Interviewer: A methionine on AtpZ, a protein from Bacillaceae, lies against both helices of this 74-residue minibinder.

The target is: MQNPKRFRQTMRALALMSTISSYLVGSTLLGIFGGRWLDGYFGTQSTFLIIGLLVGIGTGTYGVFQVVRHFLGDNQ

The starting binder is: NEEKEFIKGIIKAITTAGVKQVGEIEKNALKKIFEEEEEENEEELEELLEFQEEINEIQEVGIISFAEEAADDQ

Co-folded model of the target and the binder:
């Protein structure tokens, strides 16, 4: 028994979850790759890798927050 | 190898904390989406929250594995 209103809510939730997942994973992988590149450039041992991971997750978290605000609309 | 184990511990700590924080944001957003539907959708909300938790765990493990592999290649 499929309710169109319930279907729309489920699609919104799935779309939001997919967007958040992509944003977090994407920014984190970029941070890891960037950090590994810098480690090779400066000859450090995983120093920039950790910094990149931290920056990637931090940026991703902020981006997720902004996506959630946008996805839920402007009222609040 | 002690240094690599230390670095892997840091990777796990940062990733776990980050995924947990994002998970809280996701949980709150899902609850807001279903708030308009009120009580009738509470069971669906619970199932979506559980599904989201499973996804977040997979993301956490994947990110940790990828970062550890990158660290091991150095």
């Amino acid at each position: 028994m499929q309710n169109p209103k319930r279907f729309r809510q489920t699609m919104r939730a799935l779309a939001l979850m997919s967007t958040i997942s992509s944003y977090l994973v994407g920014s984190t992988l970029l941070g890891i790759f960037g950090g590994r590149w810098l480690d090779g450039y400066f000859g450090t041992q995983s120093t920039f890798l950790i910094i990149g991971l931290l920056v990637g997750i931090g940026t991703g978290t902020y981006g997720v927050f902004q996506v959630v605000r946008h996805f839920l609309g402007d009222n609040q | 190898n002690e240094e690599k184990e230390f670095i892997k511990g840091i990777i796990k700590a940062i990733t776990t904390a980050g995924v947990k924080q994002v998970g809280e944001i996701e949980k709150n957003a899902l609850k807001k989406i279903f708030e308009e539907e009120e009580e009738e959708n509470e069971e669906e909300l619970e199932e979506l929250l559980e599904f989201q938790e499973e996804i977040n765990e997979i993301q956490e493990v994947g990110i940790i594995s990828f970062a550890e592999e990158a660290a091991d290649d150095q």

What surrounds that methionine?

Designer: Target M17 belongs to a long, largely hydrophobic helical surface, with target R6 and Q9 near one end and R36, D39 and S46 near the other. The structures and outcomes I describe are computed predictions, plausible but unverified by measurement. Each variant mutates the binder and is compared with its parent, the best design so far.

Interviewer: True or false: G18V+A71S binds about as well as the parent.

Designer: False; it is predicted to bind worse. G18 grazes target I57 and T61, and A71 grazes target S46 and L49. Valine may crowd the helices, but with no reliable pose for the variant, the cause is uncertain.

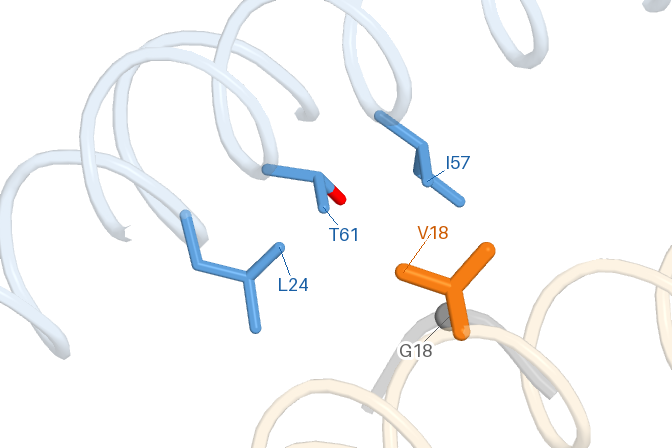
G18V, with the old residue gray, the new one orange, and target L24, I57 and T61 blue. Only one of the repeated predictions is pictured each time, with dashes for its possible hydrogen bonds; a bond that most other predictions lack is treated as absent in the text.

Interviewer: Does F66M strengthen the binder's hold?

Designer: No, predicted binding stays roughly level, so F66 stays. Its ring covers target L29, I32 and F33, while methionine keeps only L29. The broader coverage seems dispensable.

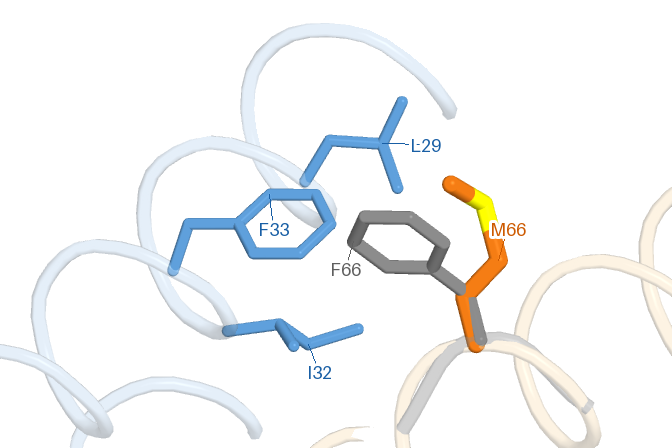
F66M with target L29, I32 and F33.

Interviewer: Would switching to E37D+Q52M improve our hit?

Designer: Yes, a predicted improvement, and both carry forward. Residue 37 still meets target Q9, and residue 52 target M17. Methionine plausibly suits that nonpolar neighbour better than an amide does, though neither mutation is isolated.

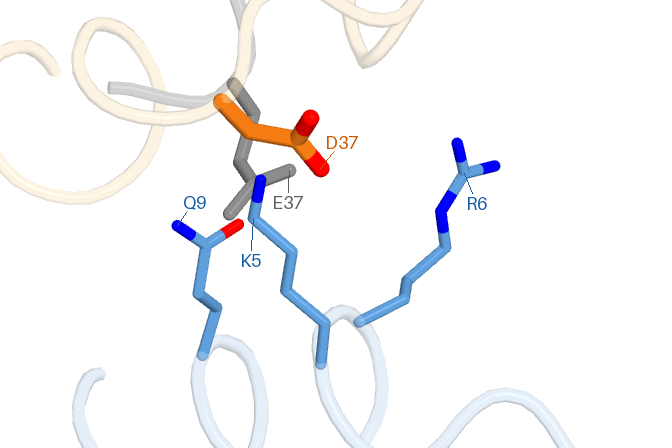
E37D with target K5, R6 and Q9.

Interviewer: Summarise what Q59N does to binding.

Designer: Modelled binding is enhanced, and N59 joins the parent. The shorter amide keeps the hydrogen bond to target S21 and the packing against V25. Binder F51 gains target L14 and binder I63 gains target V25, suggesting that the helices settle closer.

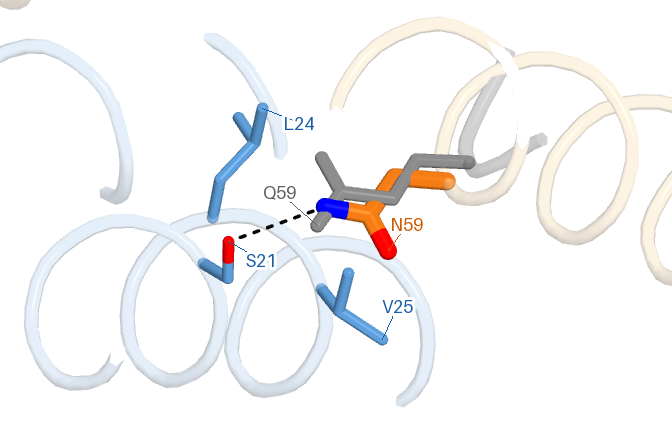
Q59N with target S21, L24 and V25.

Interviewer: Is F66I expected to enhance or reduce affinity?

Designer: Neither is expected, and the parent stands. Isoleucine keeps target L29 and F33 but gives up I32, so an aromatic ring again looks optional.

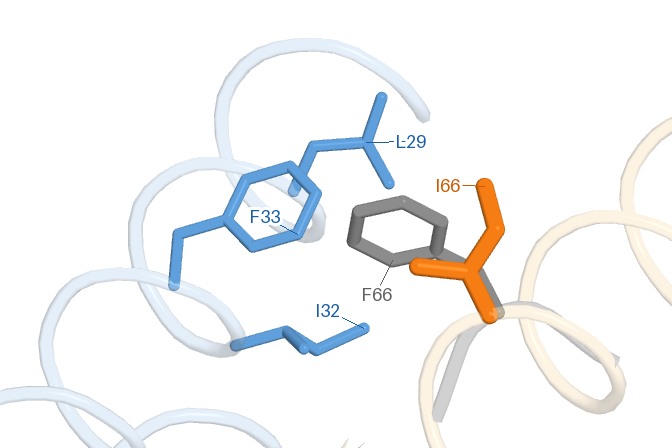
F66I with target L29, I32 and F33.

Interviewer: I claim E39D+F66E and the parent bind about equally. True?

Designer: True, as modelled, so neither is kept. Residue 39 has no lasting target contact either way, and E66 retains only target L29. Tolerating a charge suggests position 66 is partly exposed.

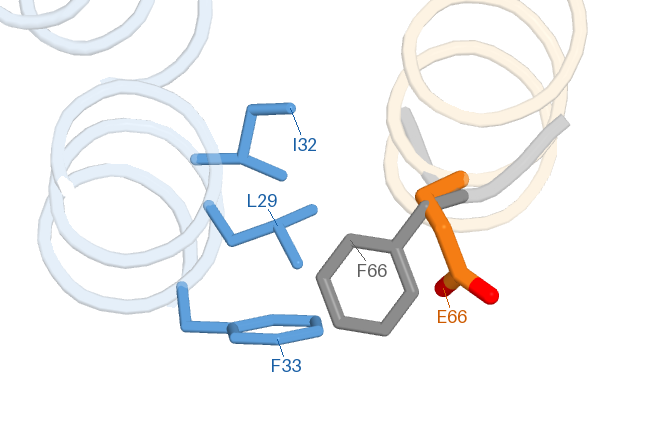
F66E with target L29, I32 and F33.

Interviewer: Does E3L+A71D tighten the grip?

Designer: No, predicted binding weakens. L3 loses a faint touch on target Q45, while D71 turns glancing contacts into a hydrogen bond with target S46 and packing on L49. Partly burying a charge may cost more than that bond returns.

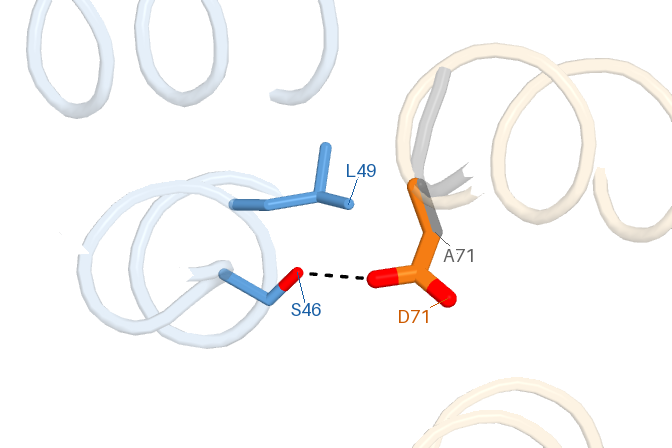
A71D with target S46 and L49.

Interviewer: Would E44W+A70Q be a step up from the parent?

Designer: Yes, a computed improvement, and both are adopted. W44 gives up a salt bridge to target R6 but still lies against it, adding packing and a hydrogen bond with target T10. Q70 keeps target L49, reaches I32 and hydrogen-bonds to R36 through side chain and backbone. The backbone of binder D73 also engages that arginine. Either mutation could supply the gain.

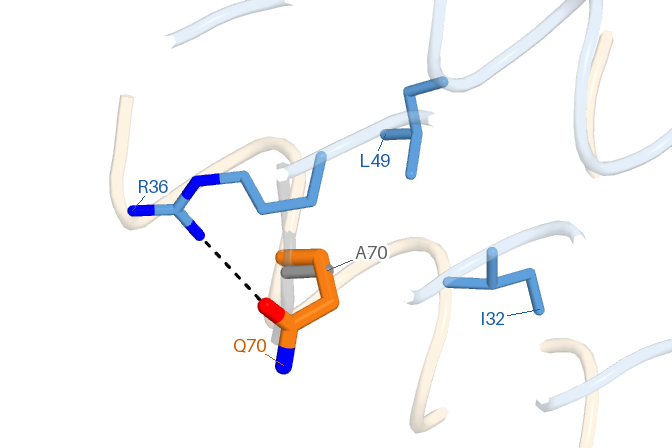
A70Q with target I32, R36 and L49.

Interviewer: Sum up the effect of E40D+L48T.

Designer: Reduced binding is predicted. D40 loses a slight touch on target R6. L48 rests on target M17, which threonine only skims, so lost hydrophobic coverage may contribute.

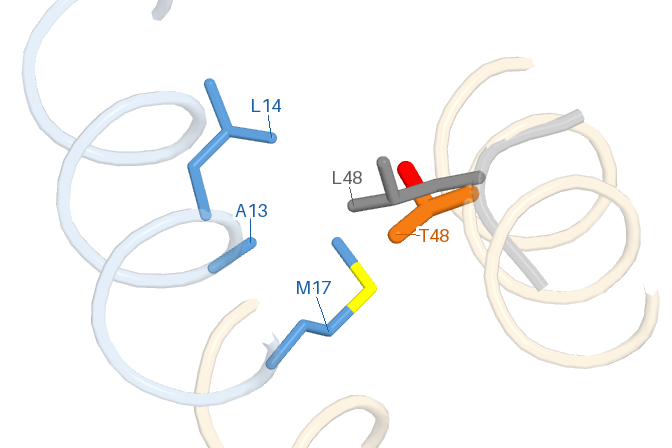
L48T with target A13, L14 and M17.

Interviewer: Should I33T+I63R raise or lower affinity?

Designer: It is expected to lower it sharply. In the parent, I33 meets target Q9, A13 and L72, and I63 meets target V25 and T28. The variant has no dependable pose, though arginine seems ill suited to that uncharged patch.

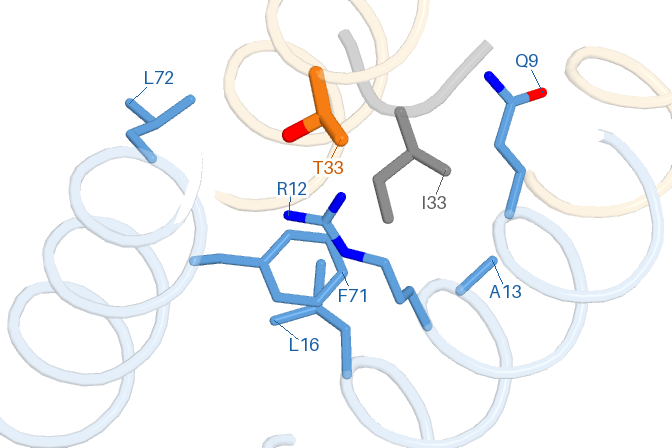
I33T with target Q9, A13, L72 and their neighbours.

Interviewer: True or false: Q70D+Q74F roughly matches the parent.

Designer: False; predicted binding is far worse. D70 touches target R36 without the former hydrogen bonds, and F74 loses glutamine's bonds to target D39 and S46. An opposite charge near the arginine apparently cannot replace this network.

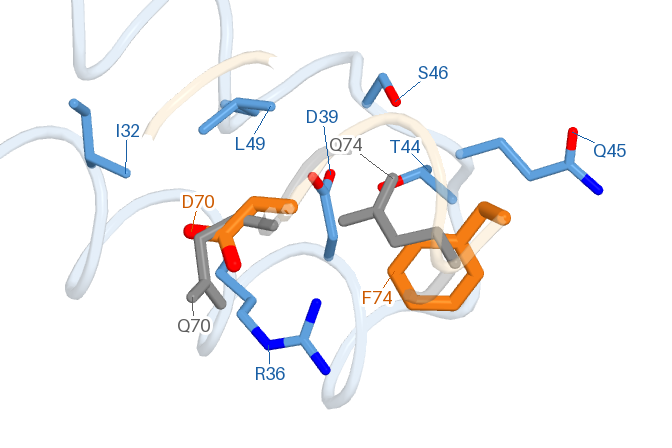
Q70D+Q74F with target residues including R36, D39, S46 and L49.

Interviewer: Does E40R strengthen binding?

Designer: No, modelled binding gets much weaker. E40 only brushes target R6, and R40 finds no stable partner. Charge repulsion may shift the binder, since its distant backbone bonds to target R36 also disappear.

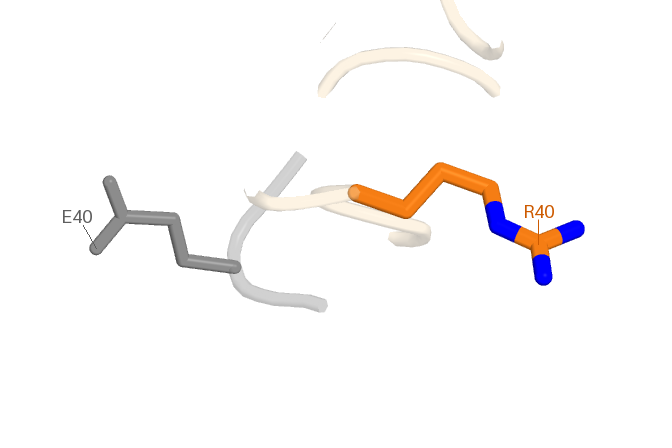
E40R, with the old binder laid onto the new pose.

Interviewer: Would trading the parent for Q70P+D73N help?

Designer: No, a large predicted setback. Both positions lose their hydrogen bonds to target R36, although the backbone of binder A67 picks one up. Proline lacks glutamine's side-chain amide and may also distort the helix.

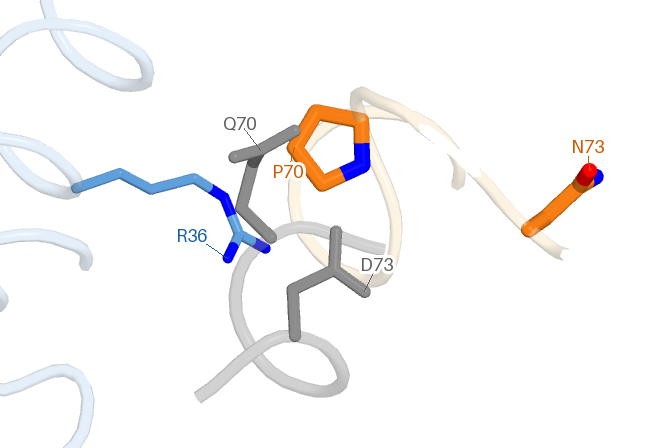
Q70P+D73N with target R36, the old binder laid onto the new pose.

Interviewer: What is the binding consequence of F34V+D73N?

Designer: A predicted reduction. Valine loses phenylalanine's contact with target Q9, perhaps for lack of reach, and N73 loses the backbone bond to target R36. Either loss could matter.

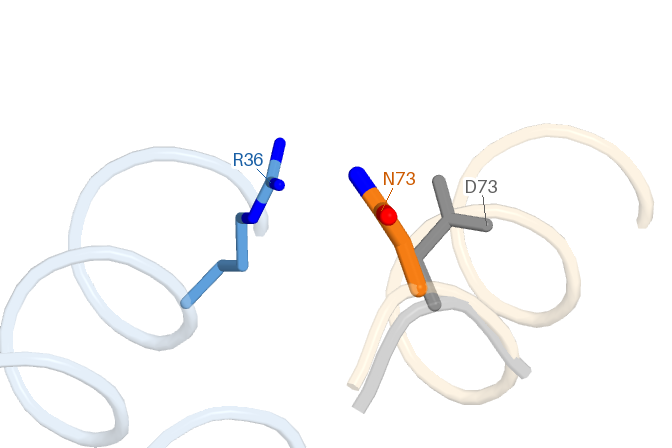
D73N with target R36.

Interviewer: Is L30F+F34H likely to enhance or reduce affinity?

Designer: It is expected to reduce it. F30 keeps target A13 and M17 and adds L16, but H34 lets go of target Q9. Binder I33 also leaves target A13, so the larger ring at 30 may displace its neighbours.

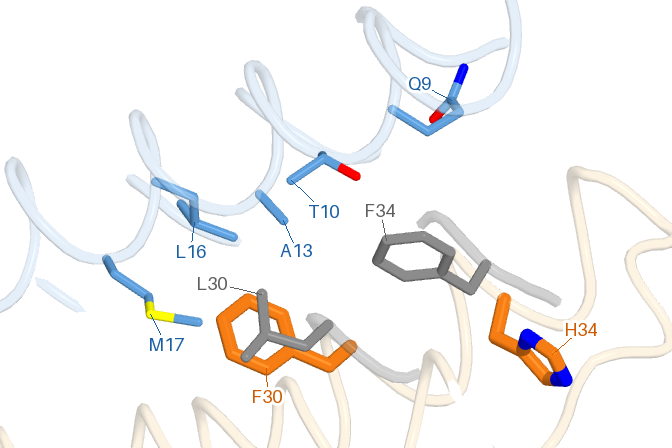
L30F+F34H with target Q9, T10, A13, L16 and M17.

Interviewer: Suppose I say I33S and the parent bind about equally.

Designer: True in the prediction, and I33 stays. Serine trades packing on target Q9, A13 and L72 for a hydrogen bond to target R12 and contact with F71. That tolerance casts suspicion on I63R in the earlier pair, without proving it.

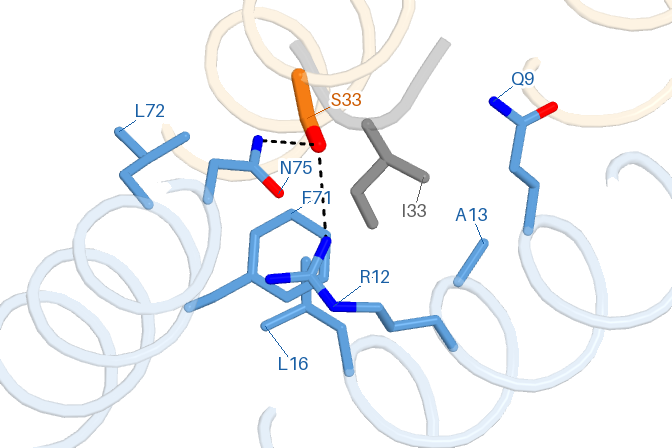
I33S with target residues including Q9, R12, A13, F71 and L72.

Interviewer: Does E26I+E38T give a firmer hold?

Designer: No, computed binding is far weaker. Residue 26 still meets target I20, and residue 38 stays off the interface. Binder L30 loses target M17 and binder I33 loses target Q9 and A13, but the local contacts don't explain why.

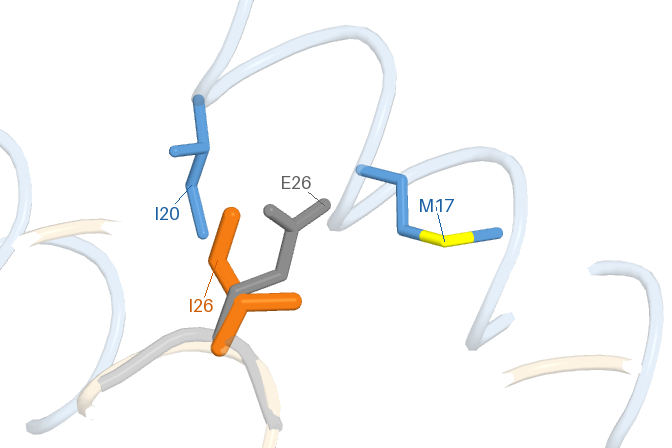
E26I with target M17 and I20.

Interviewer: Would F51L+Q70L improve our hit?

Designer: No, a predicted setback. L51 still touches target M17, though binder M52 no longer does. L70 lies against target R36 without glutamine's hydrogen bonds, which may account for part of the loss.

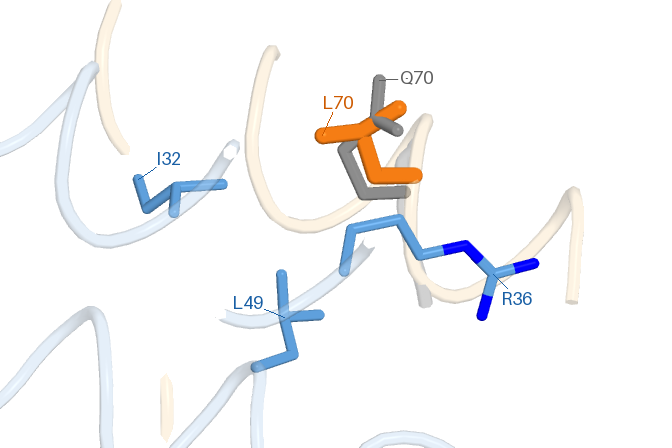
Q70L with target I32, R36 and L49.

Interviewer: Which design comes out best?

Designer: The one carrying E37D+E44W+Q52M+Q59N+A70Q, predicted to bind far better than the start, with a confidently modelled interface.

Its sequence is: NEEKEFIKGIIKAITTAGVKQVGEIEKNALKKIFEEDEEENEEWLEELLEFMEEINEINEVGIISFAEEQADDQ

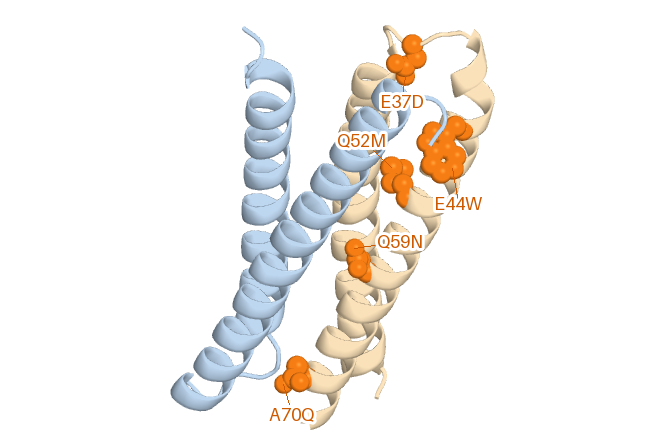
The final complex, with the target pale blue, the binder pale orange and side chains that differ from the start as orange spheres.

Interviewer: What does this target want from a binder?

Designer: The predictions favor hydrophobic packing with well-placed hydrogen bonds. Binder I7, I10, I11, I14, V22 and I25 line the target from S46 to V68, though no variant tests them. Nonpolar L30, L48, F51 and M52 surround target M17, and binder I63 covers target V25 and T28.

A short amide at binder 59, facing target S21, is the only gain isolated to one mutation. Paired mutations support binder W44 against target R6 and T10, F34 against target Q9, and glutamines at 70 and 74 bonding to target R36, D39 and S46. Binder position 66 is permissive, and 33 accepts serine.

The predictions argue against arginine at binder 40. Less certainly, because these mutations come in pairs, they also disfavor arginine at 63, valine at 18, aspartate at 71, thinner packing around target M17 and giving up the hydrogen bonds to target R36.